User: The target is L-rhamnose mutarotase from an unclassified Microbacterium, possibly just one domain of it, and the binder is a nanobody.

Target sequence: MSTVVEGYRTRLRHGAAERYARTHARIPEHLHAALTRCGLVRWRIWVDGETVFHVIETRDGRERMVERMSALPQVDPAWDAAIAALVDDDPDGSAPLPLVWDSILG

Starting nanobody: QVQLVESGGGLVQAGDSLRLSCAASGRTSGVIKLGWFRQAPGKERERVASILRNSDETDYADSVKGRFTISRDNAKRTLYLQMNTLKPEDTAVYYCAARAIVGATYWGQGTQVTVSS

Predicted starting complex, target first:
Amino acid sequence: MSTVVEGYRTRLRHGAAERYARTHARIPEHLHAALTRCGLVRWRIWVDGETVFHVIETRDGRERMVERMSALPQVDPAWDAAIAALVDDDPDGSAPLPLVWDSILG
Amino acid sequence: QVQLVESGGGLVQAGDSLRLSCAASGRTSGVIKLGWFRQAPGKERERVASILRNSDETDYADSVKGRFTISRDNAKRTLYLQMNTLKPEDTAVYYCAARAIVGATYWGQGTQVTVSS
Repeated sequence: MSTVVEGYRTRLRHGAAERYARTHARIPEHLHAALTRCGLVRWRIWVDGETVFHVIETRDGRERMVERMSALPQVDPAWDAAIAALVDDDPDGSAPLPLVWDSILG
Repeated sequence: QVQLVESGGGLVQAGDSLRLSCAASGRTSGVIKLGWFRQAPGKERERVASILRNSDETDYADSVKGRFTISRDNAKRTLYLQMNTLKPEDTAVYYCAARAIVGATYWGQGTQVTVSS
């Protein structure tokens, strides 16, 4: 089966970029395992100032992965709290970015 | 999916108070932060207040500090916004928002608050 690759952008609170990068330097093994069980194939994150770019590959889409994760008991409350303290309140939400070109598909 | 439904809006006079409520249903275990936003006609949607799911850490827009208070009741799956000393400038549609894991955000339909002078 083919996977789904999506790009999206999130925002960090002022000054949070270094802490955000350090937090992601070692993601807890049980959290990574839960994400994989829920459909994650590959997730790459780039930070530029207070803007965070994501490219996420999942079995059937980020939305479905989030639904599966949300149906579980909270996997890592401490990690969730740490991330929540670093992210900004984005009035535009975190809608997927439109794909404008793919060198393989055209 | 998380569904959010706001209530408590209405028409009030300057100086009055209102309390907004937001009922959350569905699969809420992935929610990490909650907030209130507002949008006046012809303006961009702006953050009013936010609160972390697992602590009492809050953040407020400068324009509402000291007048508005965000709170939540996790057992009832309800978010509140107490709005005191309302001004005509507070007139807007108020939206409840839930930030989930993996960067997803869910929005309510909004409730109108109108403050007459």

Where does the nanobody sit?

Reply: It lies across the target's helices around R62 to A71 and D80 to A85, the acidic loop containing D89, and neighbouring strands. Numbering is sequential along each chain, with no antibody scheme. All the structures and outcomes here are computed predictions, untested by experiment.

User: Would the nanobody swap G103F be predicted to improve our hit?

Reply: Yes, an improvement. G103, in CDR3, offers only a backbone hydrogen bond to the target's S94. Phenylalanine loses that bond but settles against the target's Y8, T10, W43, H54 and R62. The ring probably fills a largely aromatic pocket that glycine leaves empty. This mutant becomes the best design so far.

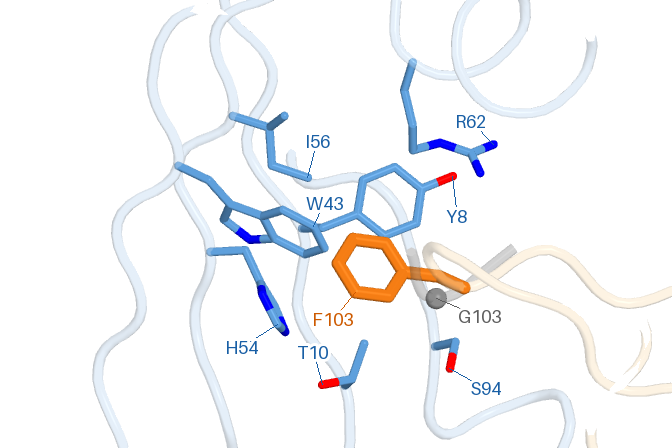
G103F beside the target's Y8, T10, W43, H54 and R62, with the old side chain gray, the new one orange and target residues blue. These views use one predicted model apiece and draw its polar contacts as dashes; a bond that most other predictions lack is treated as absent in the text.

User: Does R99V improve predicted binding over that design?

Reply: No, it is a large regression. R99, in CDR3, hydrogen bonds to the target's S94 and the backbone of D88, whereas valine only grazes D89. The nanobody's F103 and T105 pick up bonds to S94, but these apparently cannot make up for the lost reach. Arginine stays.

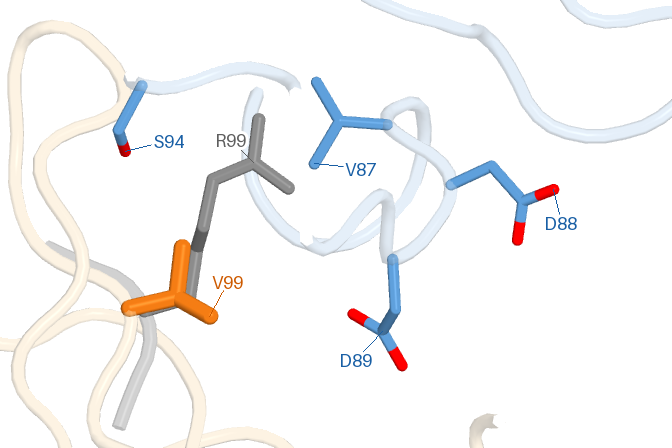
R99V with the target's V87, D88, D89 and S94.

User: Would the D59E mutant be expected to bind less well than the best design so far?

Reply: No, about as well. D59, in CDR2, forms a salt bridge with the target's R13. The longer glutamate keeps the bridge and also leans on R13, so either acid seems to serve. D59 is retained.

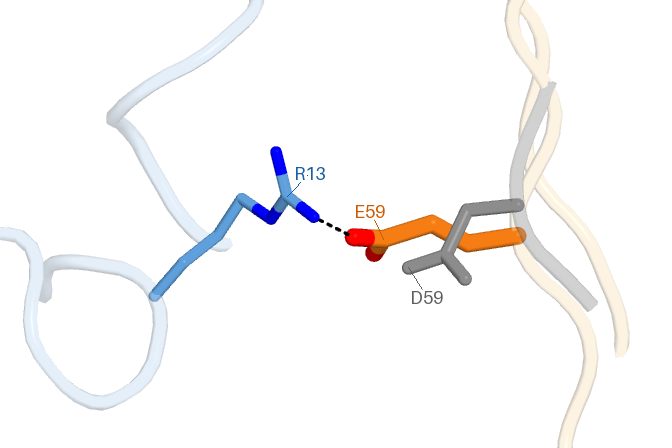
D59E with the target's R13.

User: Which is predicted to bind more tightly, the G30T mutant or the best design so far?

Reply: The mutant. G30, in CDR1, only brushes the target's S70, while threonine rests against both M69 and S70. A small side chain plausibly closes a gap beside this helix. Elsewhere, the nanobody's R99 meets the target's V87 and F103 gains a backbone bond to S94, though R27 loses its bond to E67. G30T is carried forward alongside G103F.

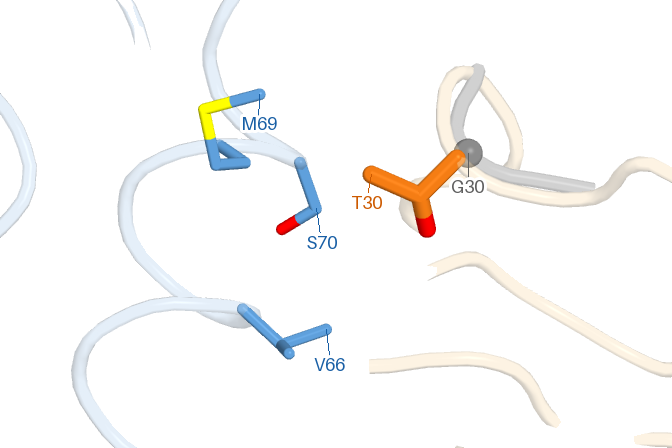
G30T with the target's V66, M69 and S70.

User: What is the expected affinity change for F103H?

Reply: None to speak of. Histidine keeps contact with the target's T10 and H54 and adds a hydrogen bond to H54, but gives up Y8, W43, R62 and the backbone bond to S94. The new polar interaction may offset the smaller ring's reduced coverage. F103 remains.

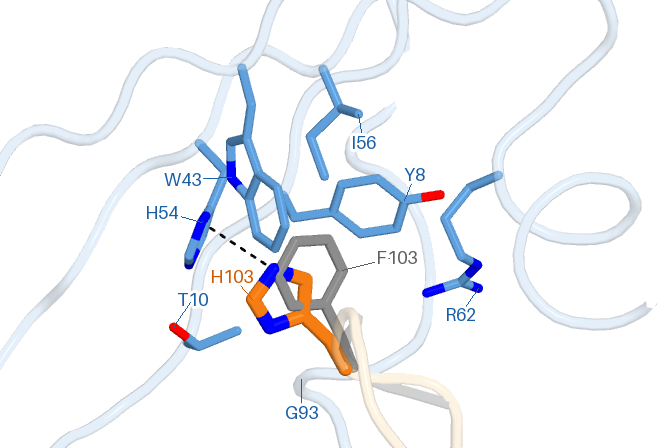
F103H with the target's Y8, T10, W43, H54 and R62.

User: Is V102Q a predicted gain, a loss or neutral?

Reply: A large loss. V102, in CDR3, nestles among the target's W43, R62, M65 and V66, with a backbone hydrogen bond to R62. Glutamine keeps that bond, W43 and V66, and reaches L35, but no longer fits against R62 and M65. Burying a polar amide in such greasy surroundings is probably costly, and valine stays.

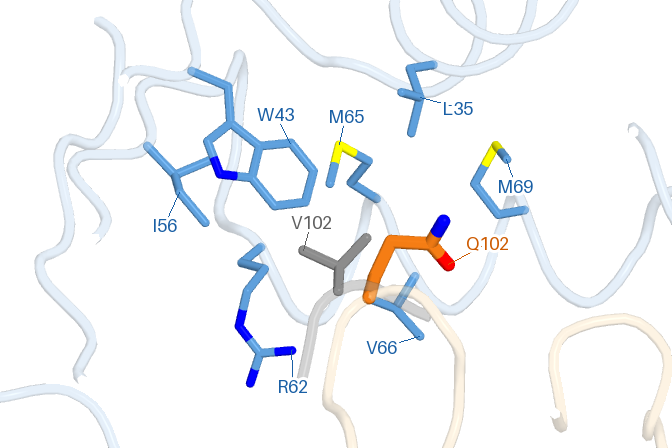
V102Q with the target's L35, W43, R62, M65 and V66.

User: Would moving to R99L be expected to improve our hit?

Reply: No, it's a lateral change, so R99 is kept. Arginine now lies against the target's V87 and bonds to the backbone of D88, while leucine just skims V87. Neither the charge nor that bond seems essential, then. The contacts do not explain why leucine fares so much better than valine, which appears in an earlier background.

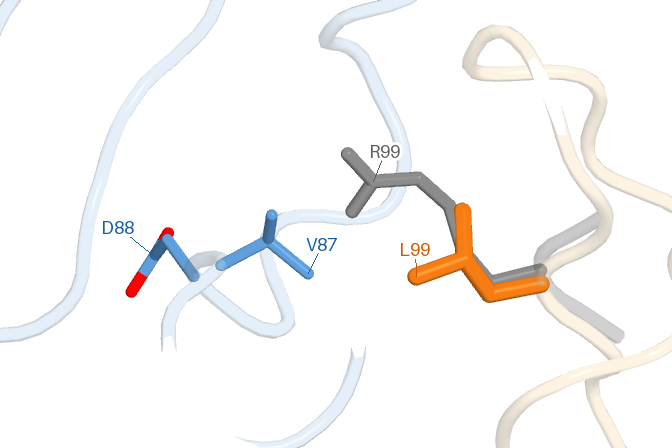
R99L with the target's V87 and D88.

User: Does V102D represent an improvement in modelled binding?

Reply: No, a regression. Aspartate makes a salt bridge with the target's R62 and still touches V66, but loses valine's contacts with W43 and M65 and its backbone bond to R62. The charge pair probably cannot repay stripping water from an acid and giving up the hydrophobic fit. V102 is retained.

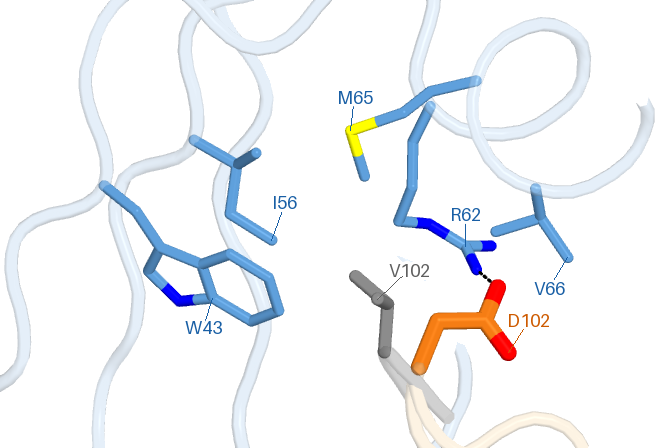
V102D with the target's W43, R62, M65 and V66.

User: Would T30Q be predicted to bind less well than the best design so far?

Reply: No, about as well. Glutamine keeps threonine's contact with the target's M69 and trades S70 for hydrogen bonds to the backbone of M69, L72 and P73. Meanwhile, the nanobody's D59 loses its salt bridge to the target's R13. Gains and losses appear to cancel, and T30 stays.

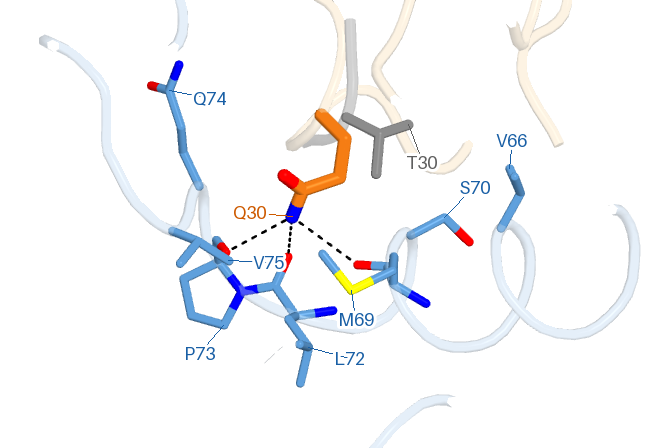
T30Q with the target's M69, S70, L72 and P73.

User: Between the R99N mutant and the best design so far, which has the tighter predicted binding?

Reply: The best design so far, which stands. Asparagine hydrogen bonds to the target's D89 but loses arginine's contacts with V87 and D88. Like valine, it is short and misses V87, which suggests that reach matters more here than an added polar bond.

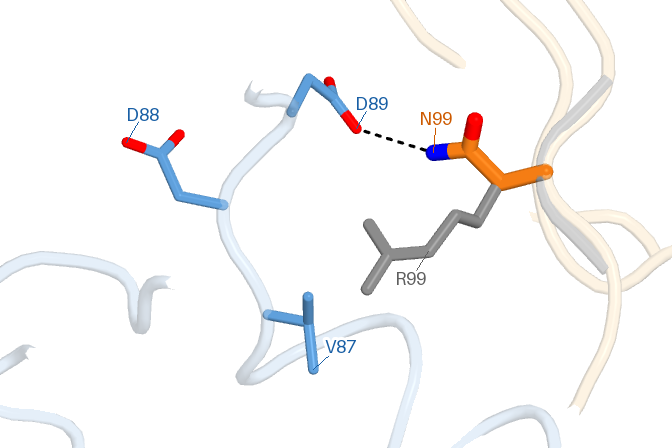
R99N with the target's V87, D88 and D89.

User: How is affinity expected to change with I32Y?

Reply: It decreases. At this CDR1 position, both residues lie against the target's D80 and A84. With tyrosine, however, the nanobody's K33 loses its bond to the backbone of the target's V87, F37 leaves D89, and L52 leaves A84. The bulky ring may push its neighbours out of place, so I32 is kept.

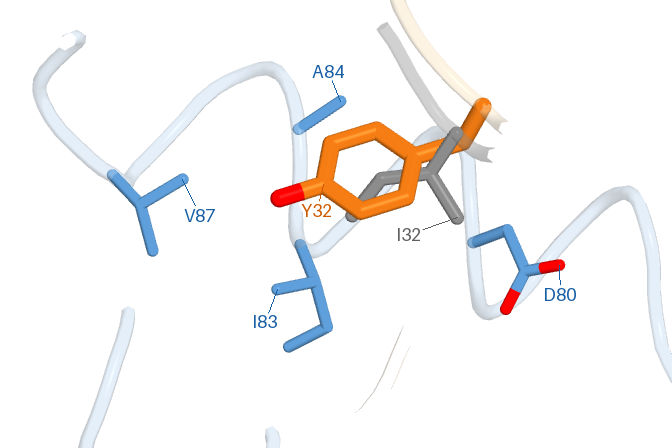
I32Y with the target's D80, I83, A84 and V87.

User: How would you label R27L for predicted binding: gain, loss or neutral?

Reply: Loss. R27, in CDR1, lies along the target's S70 and A71, while leucine finds no lasting partner. Other contacts shift too, with the nanobody's S29 losing its bond to the target's S70 and R47 its salt bridge to D89. Arginine's length may help seat this loop, and it stays.

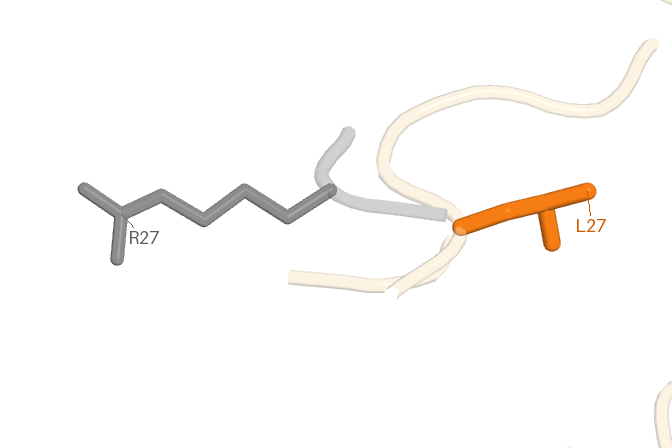
R27L, with the old binder laid onto the new pose and no target residue near enough to be drawn.

User: Would adopting V102Y improve our hit in the predictions?

Reply: No, a setback. Tyrosine keeps the target's W43 and V66 and the backbone bond to R62, but trades valine's close fit against R62 and M65 for L35 and M69. Next door, the nanobody's I101 moves from the target's M69 to D80 and I83. The ring is probably too large to sit as valine does, so V102 remains.

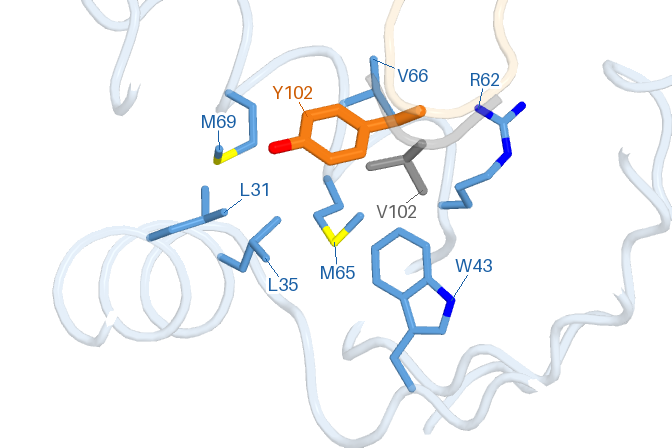
V102Y with the target's L35, W43, M65, V66 and M69.

User: Is V102P an improvement in computed binding?

Reply: No, a large regression. Proline still meets the target's W43 and V66 but loses M65 and R62, including the backbone hydrogen bond. It has no amide hydrogen to donate and restricts the backbone, so it may distort CDR3 despite being close to valine in size. Valine is kept.

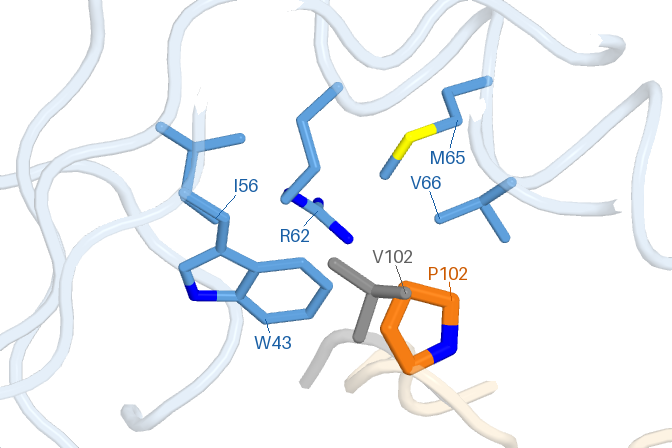
V102P with the target's W43, R62, M65 and V66.

User: Would the R99K mutant be expected to bind less well than the best design so far?

Reply: No, about as well. Lysine keeps arginine's contact with the target's V87 without the bond to the backbone of D88. This fits the idea that a side chain long enough to reach V87 suffices. With no gain, R99 stays.

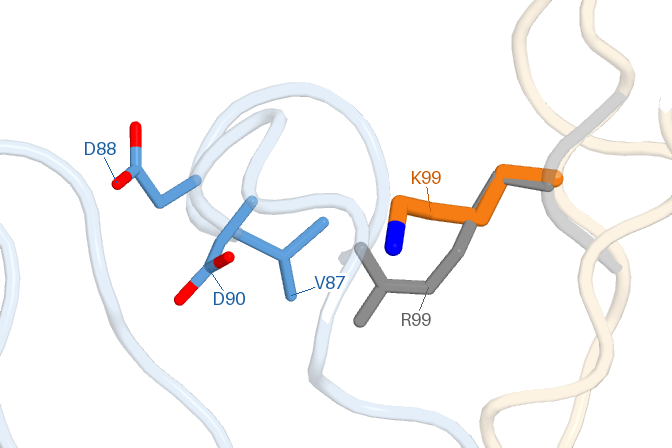
R99K with the target's V87, D88 and D90.

User: Compare T30M with the best design so far: which should bind more tightly in the model?

Reply: The best design so far, so T30 is retained. Methionine keeps threonine's contacts with the target's M69 and S70 and adds Q74, so the contacts alone do not explain the drop. Since glutamine is tolerated, a long side chain here may need hydrogen bonds to pay its way.

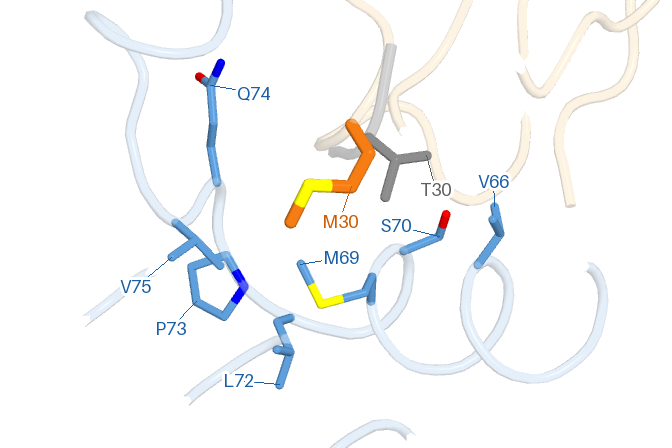
T30M with the target's M69, S70 and Q74.

User: What affinity change is expected for L52I?

Reply: An increase. L52, in CDR2, rests on the target's A84 and A85, and isoleucine extends that contact to A81, although the nanobody's F103 loses its backbone bond to S94. Branching nearer the backbone probably suits the shallow, hydrophobic helix face these alanines form. This mutant becomes the best design so far.

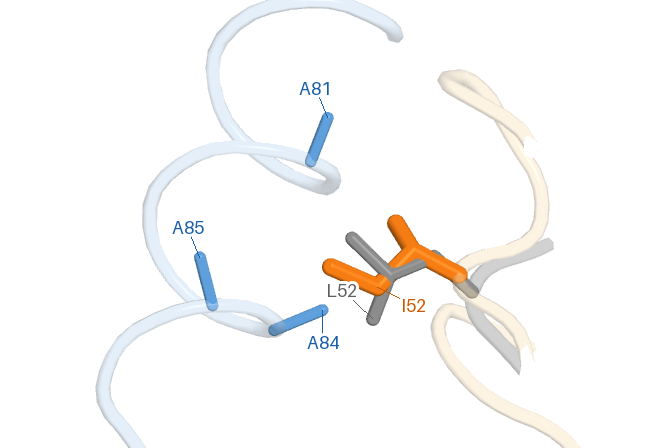
L52I with the target's A81, A84 and A85.

User: Does N54Y count as a gain, a loss or neutral for predicted binding?

Reply: A loss. N54, in CDR2, hydrogen bonds to the target's Q74 and sits against P77. Tyrosine gives up both interactions and makes only glancing contact with Q74 and A81. A small polar group seems better placed here, and asparagine stays.

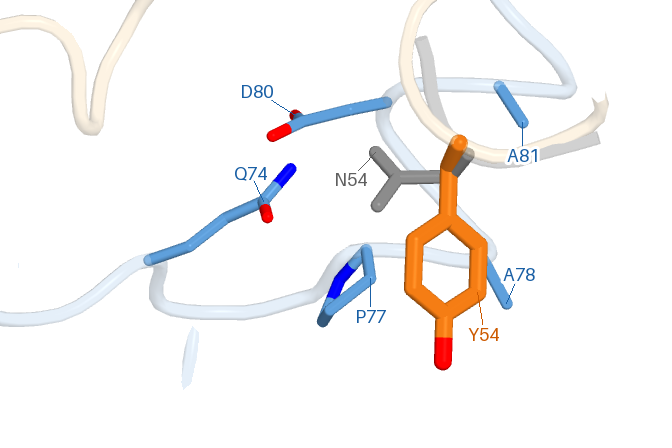
N54Y with the target's Q74, P77 and A81.

User: Which design is best overall?

Reply: The one combining G103F, G30T and L52I. It is predicted to bind far better than the starting nanobody, with a confidently modelled interface.

Final nanobody: QVQLVESGGGLVQAGDSLRLSCAASGRTSTVIKLGWFRQAPGKERERVASIIRNSDETDYADSVKGRFTISRDNAKRTLYLQMNTLKPEDTAVYYCAARAIVFATYWGQGTQVTVSS

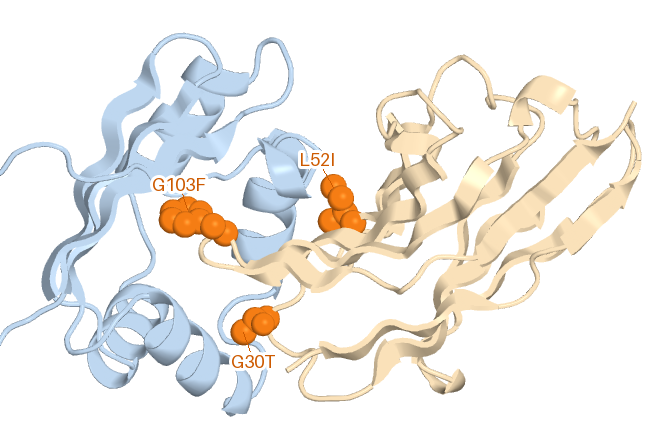
The final complex, with the target pale blue, the binder pale orange and the side chains that differ from the start as orange spheres.

User: What does this target want from a binder?

Reply: In CDR3, the predictions favor valine at 102, fitted among the target's W43, R62, M65 and V66, and a ring at 103, phenylalanine or histidine, beside the target's T10 and H54. At nanobody position 99 they favor enough length to reach the target's V87, whether from arginine, lysine or leucine.

Along the target's helices, they favor the nanobody's R27, threonine or glutamine at 30, isoleucine at 32 and 52, and asparagine at 54. Either acid at 59 pairs with the target's R13. The nanobody's K33, R47 and S50 also hold the target's D89 in the final model, though no swap tests them.

The predictions disfavor polar, charged or bulky residues and proline at 102, short side chains at 99, tyrosine at 32 or 54, leucine at 27 and methionine at 30. Overall, they favor filling gaps with a side chain of matching shape while leaving its neighbours' contacts largely intact.